# Shaping a nanobody against a Geobacteraceae response regulator

The site on this Geobacteraceae response regulator posed a problem of mixed chemistry. A helix and nearby loops placed greasy side chains among acidic ones, and covering such a surface risks stripping water from charged groups without offering them new partners.

Target sequence: MPEKTILIVDDEEMIRDVSAAMLEELGFATLAAANGPEAIRIFRDKGDGIAGVLLDMSMPIMDGIAVFKELRRIRPDVRVILASGYSEREVAESFGEVGVDGFVQKPFNLESLSAAVRRVVAPGDDMNA

Starting nanobody sequence: QVQLVESGGGLVQAGGSLRLSCAASGITIGKLAIGWYRQAPGKERELVAGIILIFDRTYYADSVKGRFTISRDNAKNTVYLQMNSLKPEDTAVYYCAALDLENLSAAYWGQGTQVTVSS

Every structure, and every judgment that binding rose, fell or held, came from computation rather than measurement. Residues are numbered sequentially along each chain, not by an antibody scheme. Each round mutated the incumbent, the best nanobody so far, beginning with a design that could not be placed reliably on the target.

## Round 1: I52→M

The I52→M variant, altered in CDR2, was predicted to bind the target more avidly than the starting design. Where there had been no dependable binding orientation, M52 now grazed V18 and A21 on the target helix. A longer, more flexible side chain may have helped the loop settle, though such faint contacts explained little. The variant became the incumbent.

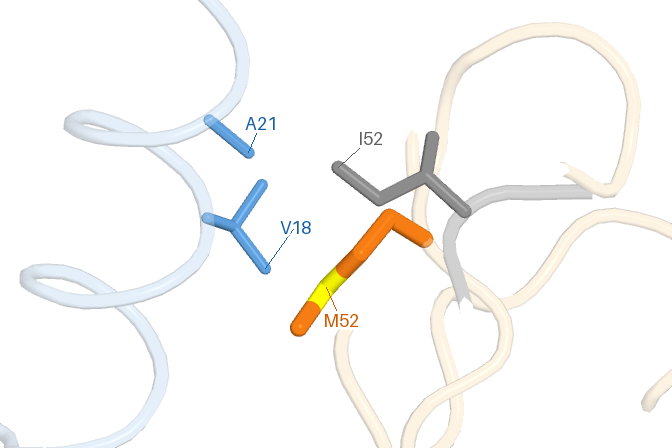
I52→M near target V18 and A21, with the old side chain in gray, the new one in orange and target residues in blue. In every panel, a dashed line is a polar contact in that particular model; some don't hold up in repeat predictions, and the text doesn't count them.

## Round 2: S105→F

For S105→F in CDR3, the model expected binding to fall. Serine had only brushed target I15 and K106, and with phenylalanine the nanobody no longer docked convincingly. Light contact evidently did not mean room for an aromatic ring, although no trustworthy structure remained to show a clash. S105 stayed.

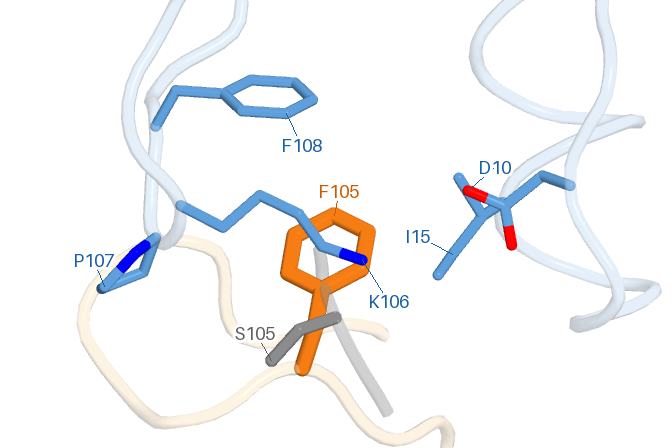
S105→F with target D10, I15, K106, P107 and F108.

## Round 3: L104→V

The computed verdict on L104→V in CDR3 was strongly beneficial. Leucine had rested against target M22 and F108. Valine lay against target I15 and F108, and formed a main-chain hydrogen bond with the backbone of F108. Next door, binder S105 gained a backbone hydrogen bond to target K106 and contact with target P107.

The shorter, β-branched residue probably let CDR3 run closely alongside the target loop. That apparently outweighed the loss of binder R57's salt bridge to target E25, and of the contacts that binder Y37 and A107 had made with target D17 and E12, respectively. V104 was carried forward.

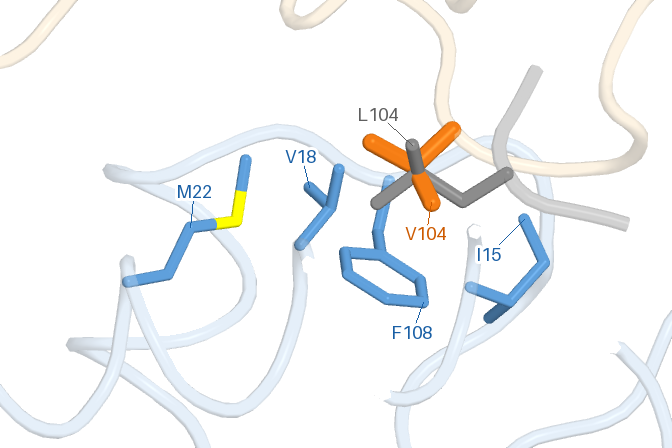
L104→V with target I15, V18, M22 and F108.

## Round 4: A107→L

The A107→L variant in CDR3 was predicted to bind far more avidly than the incumbent. Alanine had leaned on target M14, while leucine reached target E12 as well. The framework contacts shifted too. Binder Y37 exchanged its interactions with target E13 and D17 for a hydrogen bond to E12, binder L47 met target E13 and M14, and binder R45 left E13. Fuller coverage of the start of the helix plausibly drove the gain, and L107 was adopted.

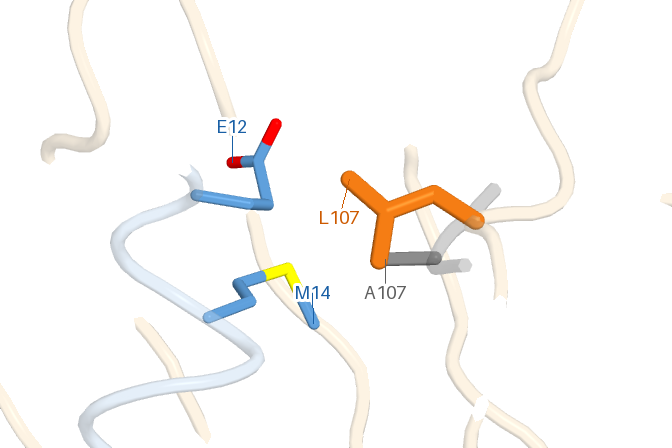
A107→L beside target E12 and M14.

## Round 5: F55→Y

For F55→Y in CDR2, binding was expected to hold. Both rings lay across target A21, M22 and E25, and binder L107 picked up a contact with target I15. The shared aromatic ring seemed to do the work, with the hydroxyl tolerated but unrewarded. The incumbent kept F55.

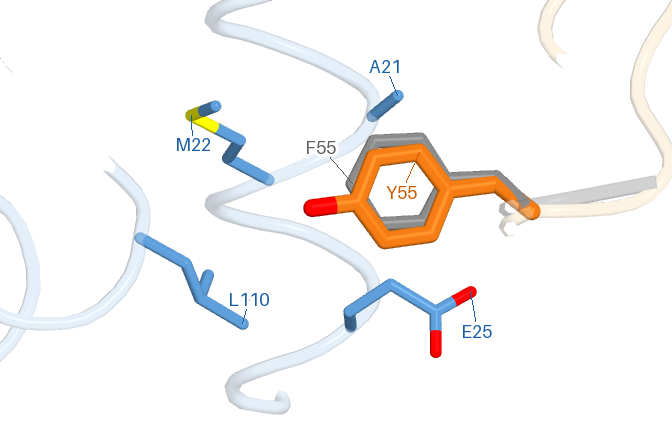
F55→Y with target A21, M22, E25 and L110.

## Round 6: N103→A

The model judged N103→A in CDR3 inconsequential. Alanine sat against target P107 just as asparagine had, while binder E102 lost its hydrogen bond to target N109. Neither that bond nor the asparagine amide appeared to contribute much, as is common for polar groups that water can satisfy equally well. N103 remained.

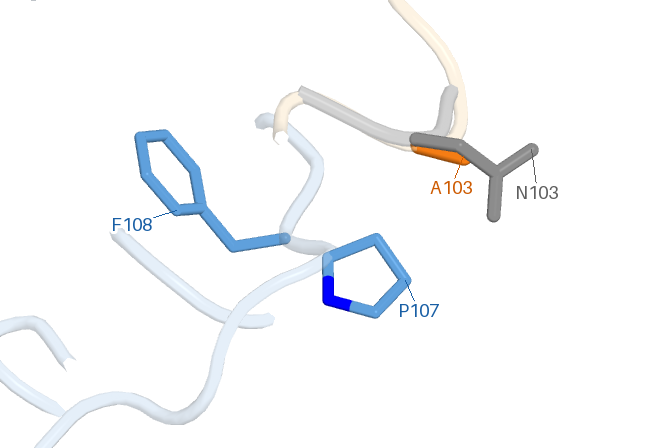
N103→A beside target P107 and F108.

## Round 7: L107→P

The L107→P variant in CDR3 was predicted to bind less avidly than the incumbent. Proline retained contact with target E12 and M14 and added I15. However, binder Y37 lost its hydrogen bond to target E12, and binder L47 and M52 parted from target M14 and D17, respectively. Proline restricts the backbone and lacks an amide hydrogen, either of which could have disturbed the surrounding fit. The mutation was discarded.

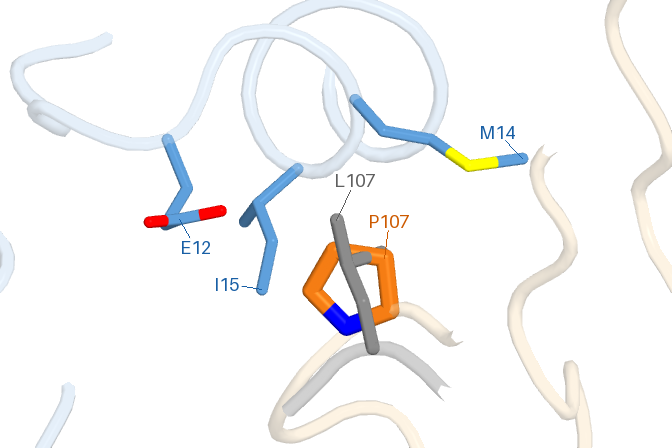
L107→P with target E12, M14 and I15.

## Round 8: R57→W

For R57→W in CDR2, the model expected binding to fall sharply. Arginine had lain against target A21 and formed salt bridges with target E24 and E25. Tryptophan gave these up for contact with target D17. The likely cost was the loss of a positive charge facing an acidic patch, perhaps compounded by having to accommodate a bulky ring. R57 was retained.

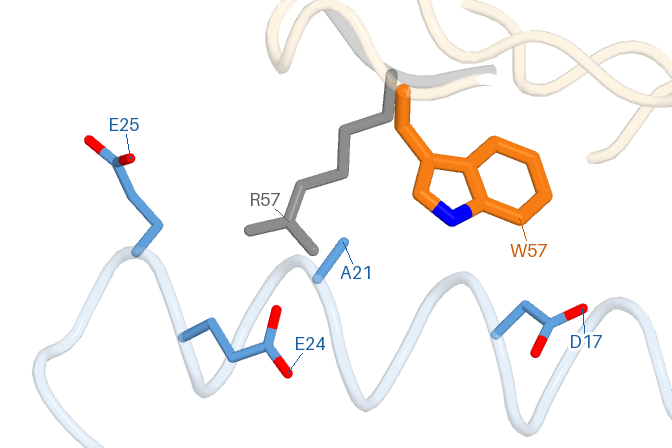
R57→W with target D17, A21, E24 and E25.

## Round 9: L99→V and L107→T

The computed verdict on the CDR3 pair L99→V and L107→T was beneficial. V99 kept leucine's contacts with target I15 and V18 and added M14. T107 stayed against target M14 but replaced simple packing against target E12 with hydrogen bonding, including a backbone bond. Threonine, bearing both a hydroxyl and a methyl group, seemed suited to this boundary between acidic and nonpolar surface.

Elsewhere, binder Y37 moved its hydrogen bond from target E12 to E13 and settled against that residue, and binder V104 gained contact with target I15. Binder L47 left target M14, and binder E102 lost its bond to target N109. This round alone could not divide the credit, and both mutations entered the incumbent.

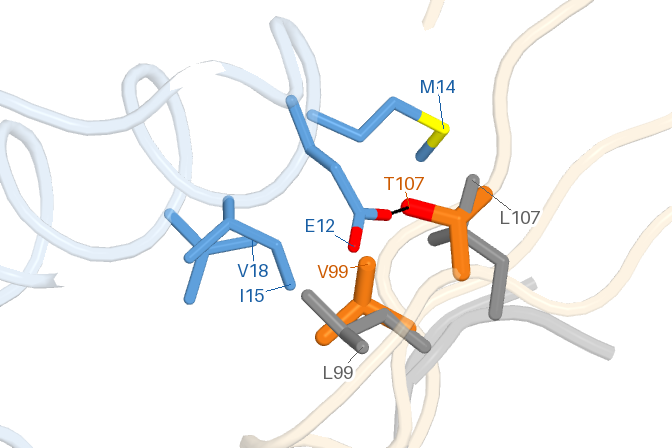
L99→V and L107→T with target E12, M14, I15 and V18.

## Round 10: F55→L

The F55→L variant in CDR2 was expected to bind less avidly than the incumbent. Leucine still met target A21 and E25 but no longer reached M22. Binder Y37 also lost its hydrogen bond to target E13, and binder M52 its contact with target D17. Hydrophobicity alone seemed insufficient without the breadth of the ring, and F55 stayed.

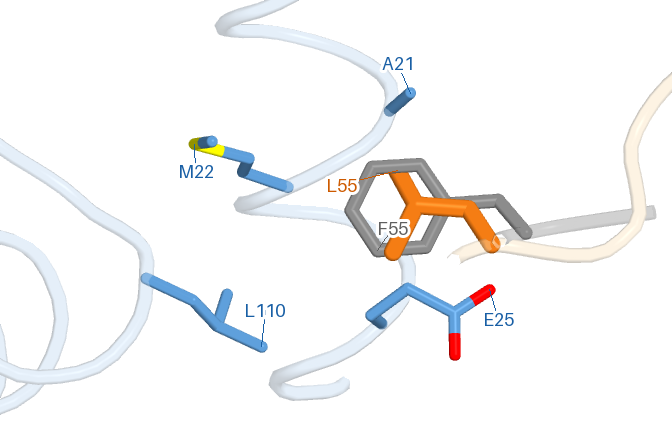
F55→L with target A21, M22, E25 and L110.

## Round 11: F55→H

For F55→H, the model expected binding to drop steeply. Histidine merely skimmed target E25, abandoning phenylalanine's contacts with target A21 and M22. Its CDR2 neighbours M52 and R57 came away from target V18 and A21, respectively, and binder Y37 switched its hydrogen bond from target E13 to D17. Taken with tyrosine and leucine, this suggested a need for a broad, largely nonpolar face, which the smaller, polar imidazole lacked. The incumbent stood.

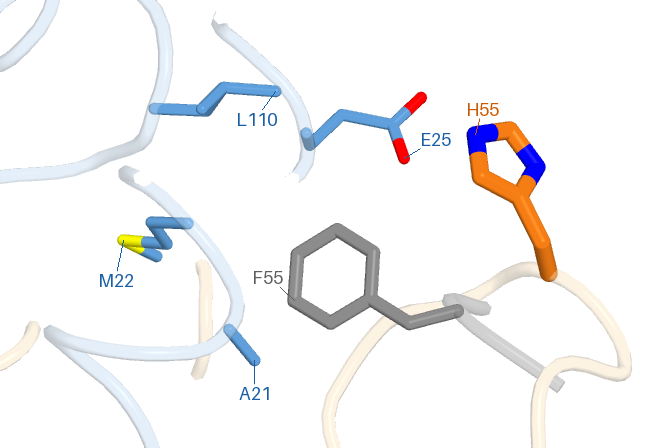
F55→H with target A21, M22, E25 and L110.

## Round 12: F55→M and R57→G

The model judged the CDR2 pair F55→M and R57→G detrimental. Neither new residue held a lasting contact, so the packing over target A21 and M22 and the salt bridges to target E24 and E25 disappeared. Binder M52 and L101 also left target V18.

New contacts arose toward the start of the helix: binder R45 formed a salt bridge with target E13, binder M52 reached target M14, and binder Y37 bonded to target D17 instead of E13. These may have cushioned the loss, which could not be assigned to either mutation alone. Neither was kept.

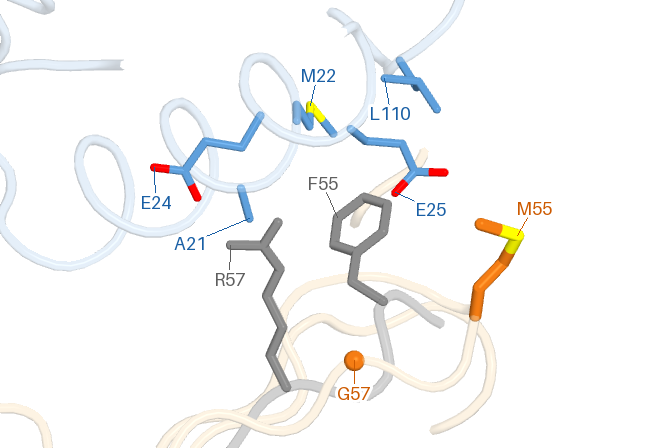
F55→M and R57→G with target A21, M22, E24, E25 and L110.

## Round 13: A106→T

The A106→T variant in CDR3 was predicted to bind about as well as the incumbent. Alanine had made glancing contact with target E12 and I15, whereas threonine hydrogen-bonded to E12. The bond may only have repaid the cost of displacing water, particularly as binder T107 already engaged that glutamate. A106 remained.

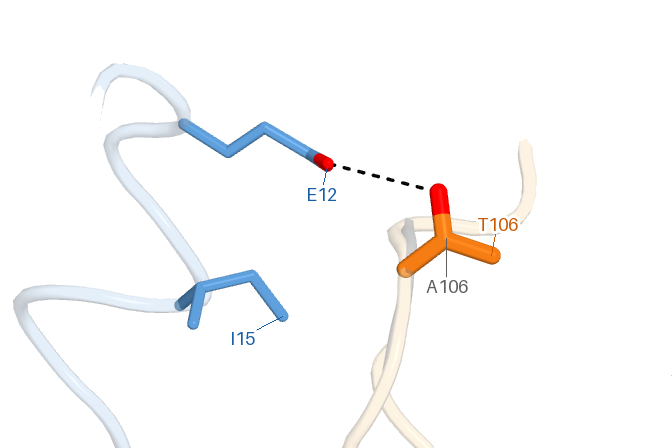
A106→T beside target E12 and I15.

## Round 14: M52→I and N103→A

For M52→I in CDR2 together with N103→A in CDR3, binding was expected to hold. Methionine had spanned target D17, V18 and A21, while isoleucine scarcely reached A21. Alanine again preserved the contact with target P107.

The contacts did not explain why undoing the first round's mutation cost so little. Possibly methionine mattered less once CDR3 was better seated, though the accompanying mutation left this uncertain. The incumbent kept M52 and N103.

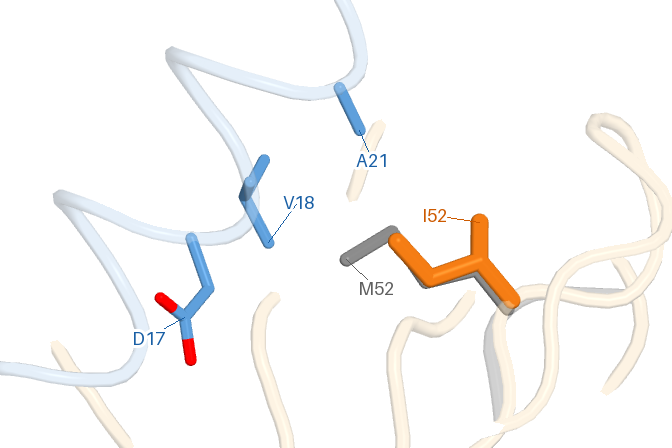
M52→I with target D17, V18 and A21.

## Round 15: V99→L

The computed verdict on V99→L in CDR3 was strongly detrimental. Leucine touched target M14, I15 and V18 just as valine had, so the differences lay elsewhere. Binder M52 lost target D17 and V18, and binder Y37 lost its bond to target E13. New interactions of binder F55 with target L110, and of binder E102 with target N109, did not compensate.

The longer side chain may have propped neighbouring residues away from the helix. This reversal isolated part of round 9, showing that valine mattered greatly with T107 present. V99 stayed.

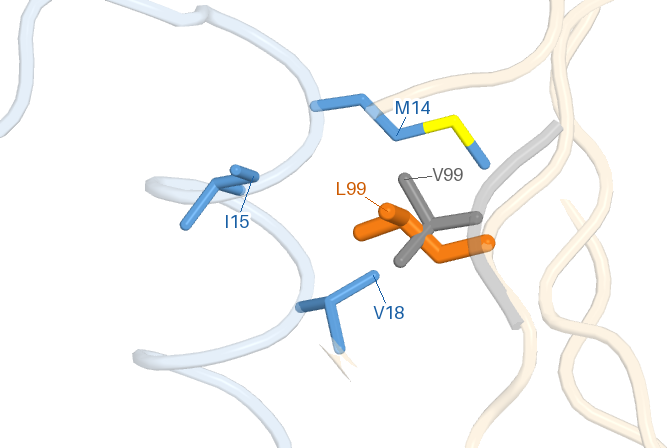
V99→L with target M14, I15 and V18.

## Round 16: L101→V

The L101→V variant in CDR3 was modelled as binding about as well as the incumbent. Valine kept contact with target V18 but fell short of M22, while binder Y37 and V104 lost packing against target E13 and V18, respectively. The extra reach may have been dispensable because binder F55 and V104 also covered target M22. L101 was retained.

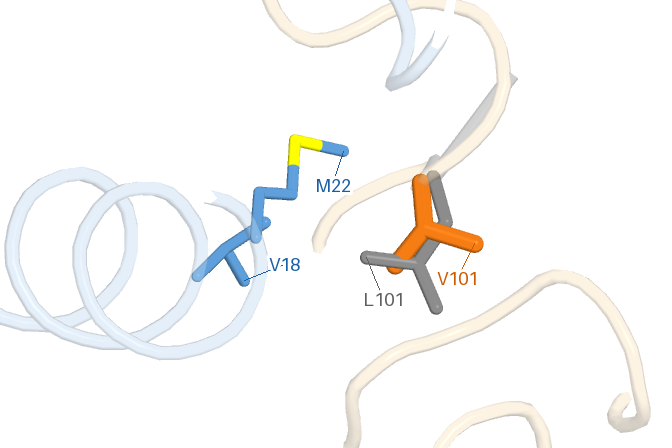
L101→V beside target V18 and M22.

## Round 17: V104→F

For V104→F in CDR3, the model expected binding to fall a long way. Phenylalanine preserved the backbone pairing with target F108 and the contacts with I15, V18 and F108, and exchanged target M22 for S19, L110 and L113.

The rest of the interface rearranged. Binder F55 and M52 lost target A21 and D17, respectively, and binder Y37 shifted its bond from target E13 to D17. Binder A33 met target V18, and binder R45 formed a salt bridge with target E13. As with leucine earlier, extra bulk here probably compromised the overall seating, however much the ring itself touched. V104 stayed.

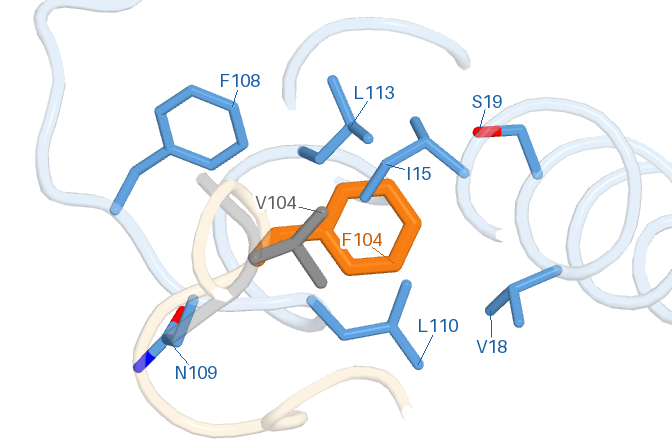
V104→F with target I15, V18, S19, F108, N109, L110 and L113.

## The overall best design

The incumbent from round 9 finished best, carrying I52→M, L99→V, L104→V and A107→T relative to the start. It was predicted to bind far better than the starting nanobody, through a confidently modelled interface.

Final sequence: QVQLVESGGGLVQAGGSLRLSCAASGITIGKLAIGWYRQAPGKERELVAGIMLIFDRTYYADSVKGRFTISRDNAKNTVYLQMNSLKPEDTAVYYCAAVDLENVSATYWGQGTQVTVSS

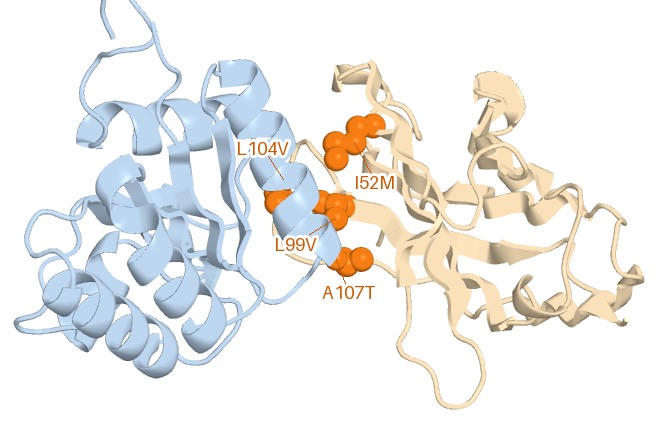
The whole final complex, with the target in pale blue, the binder in pale orange and side chains that differ from the start as orange spheres.

## What this target wants from a binder

The predictions favored compact valines at binder positions 99 and 104, together covering target M14, I15, V18, M22 and F108. Beside them, backbone hydrogen bonds tied binder V104 and S105 to the target loop at F108 and K106. In CDR2, they favored phenylalanine or tyrosine at 55 over target A21 and M22, and arginine at 57 facing target E24 and E25.

At the other acidic edge, binder T107 and Y37 bonded to target E12 and E13, respectively. Leucine also served at 107, and threonine was never shown to be better on its own. Methionine at 52 helped early, while binder positions 101, 103 and 106 tolerated the modest substitutions tried.

The predictions disfavored larger side chains at 99, 104 and 105, proline at 107, leucine or histidine at 55, and tryptophan at 57. Overall, they favored a close fit over the nonpolar centre that left the flanking ring and charge in reach of their partners.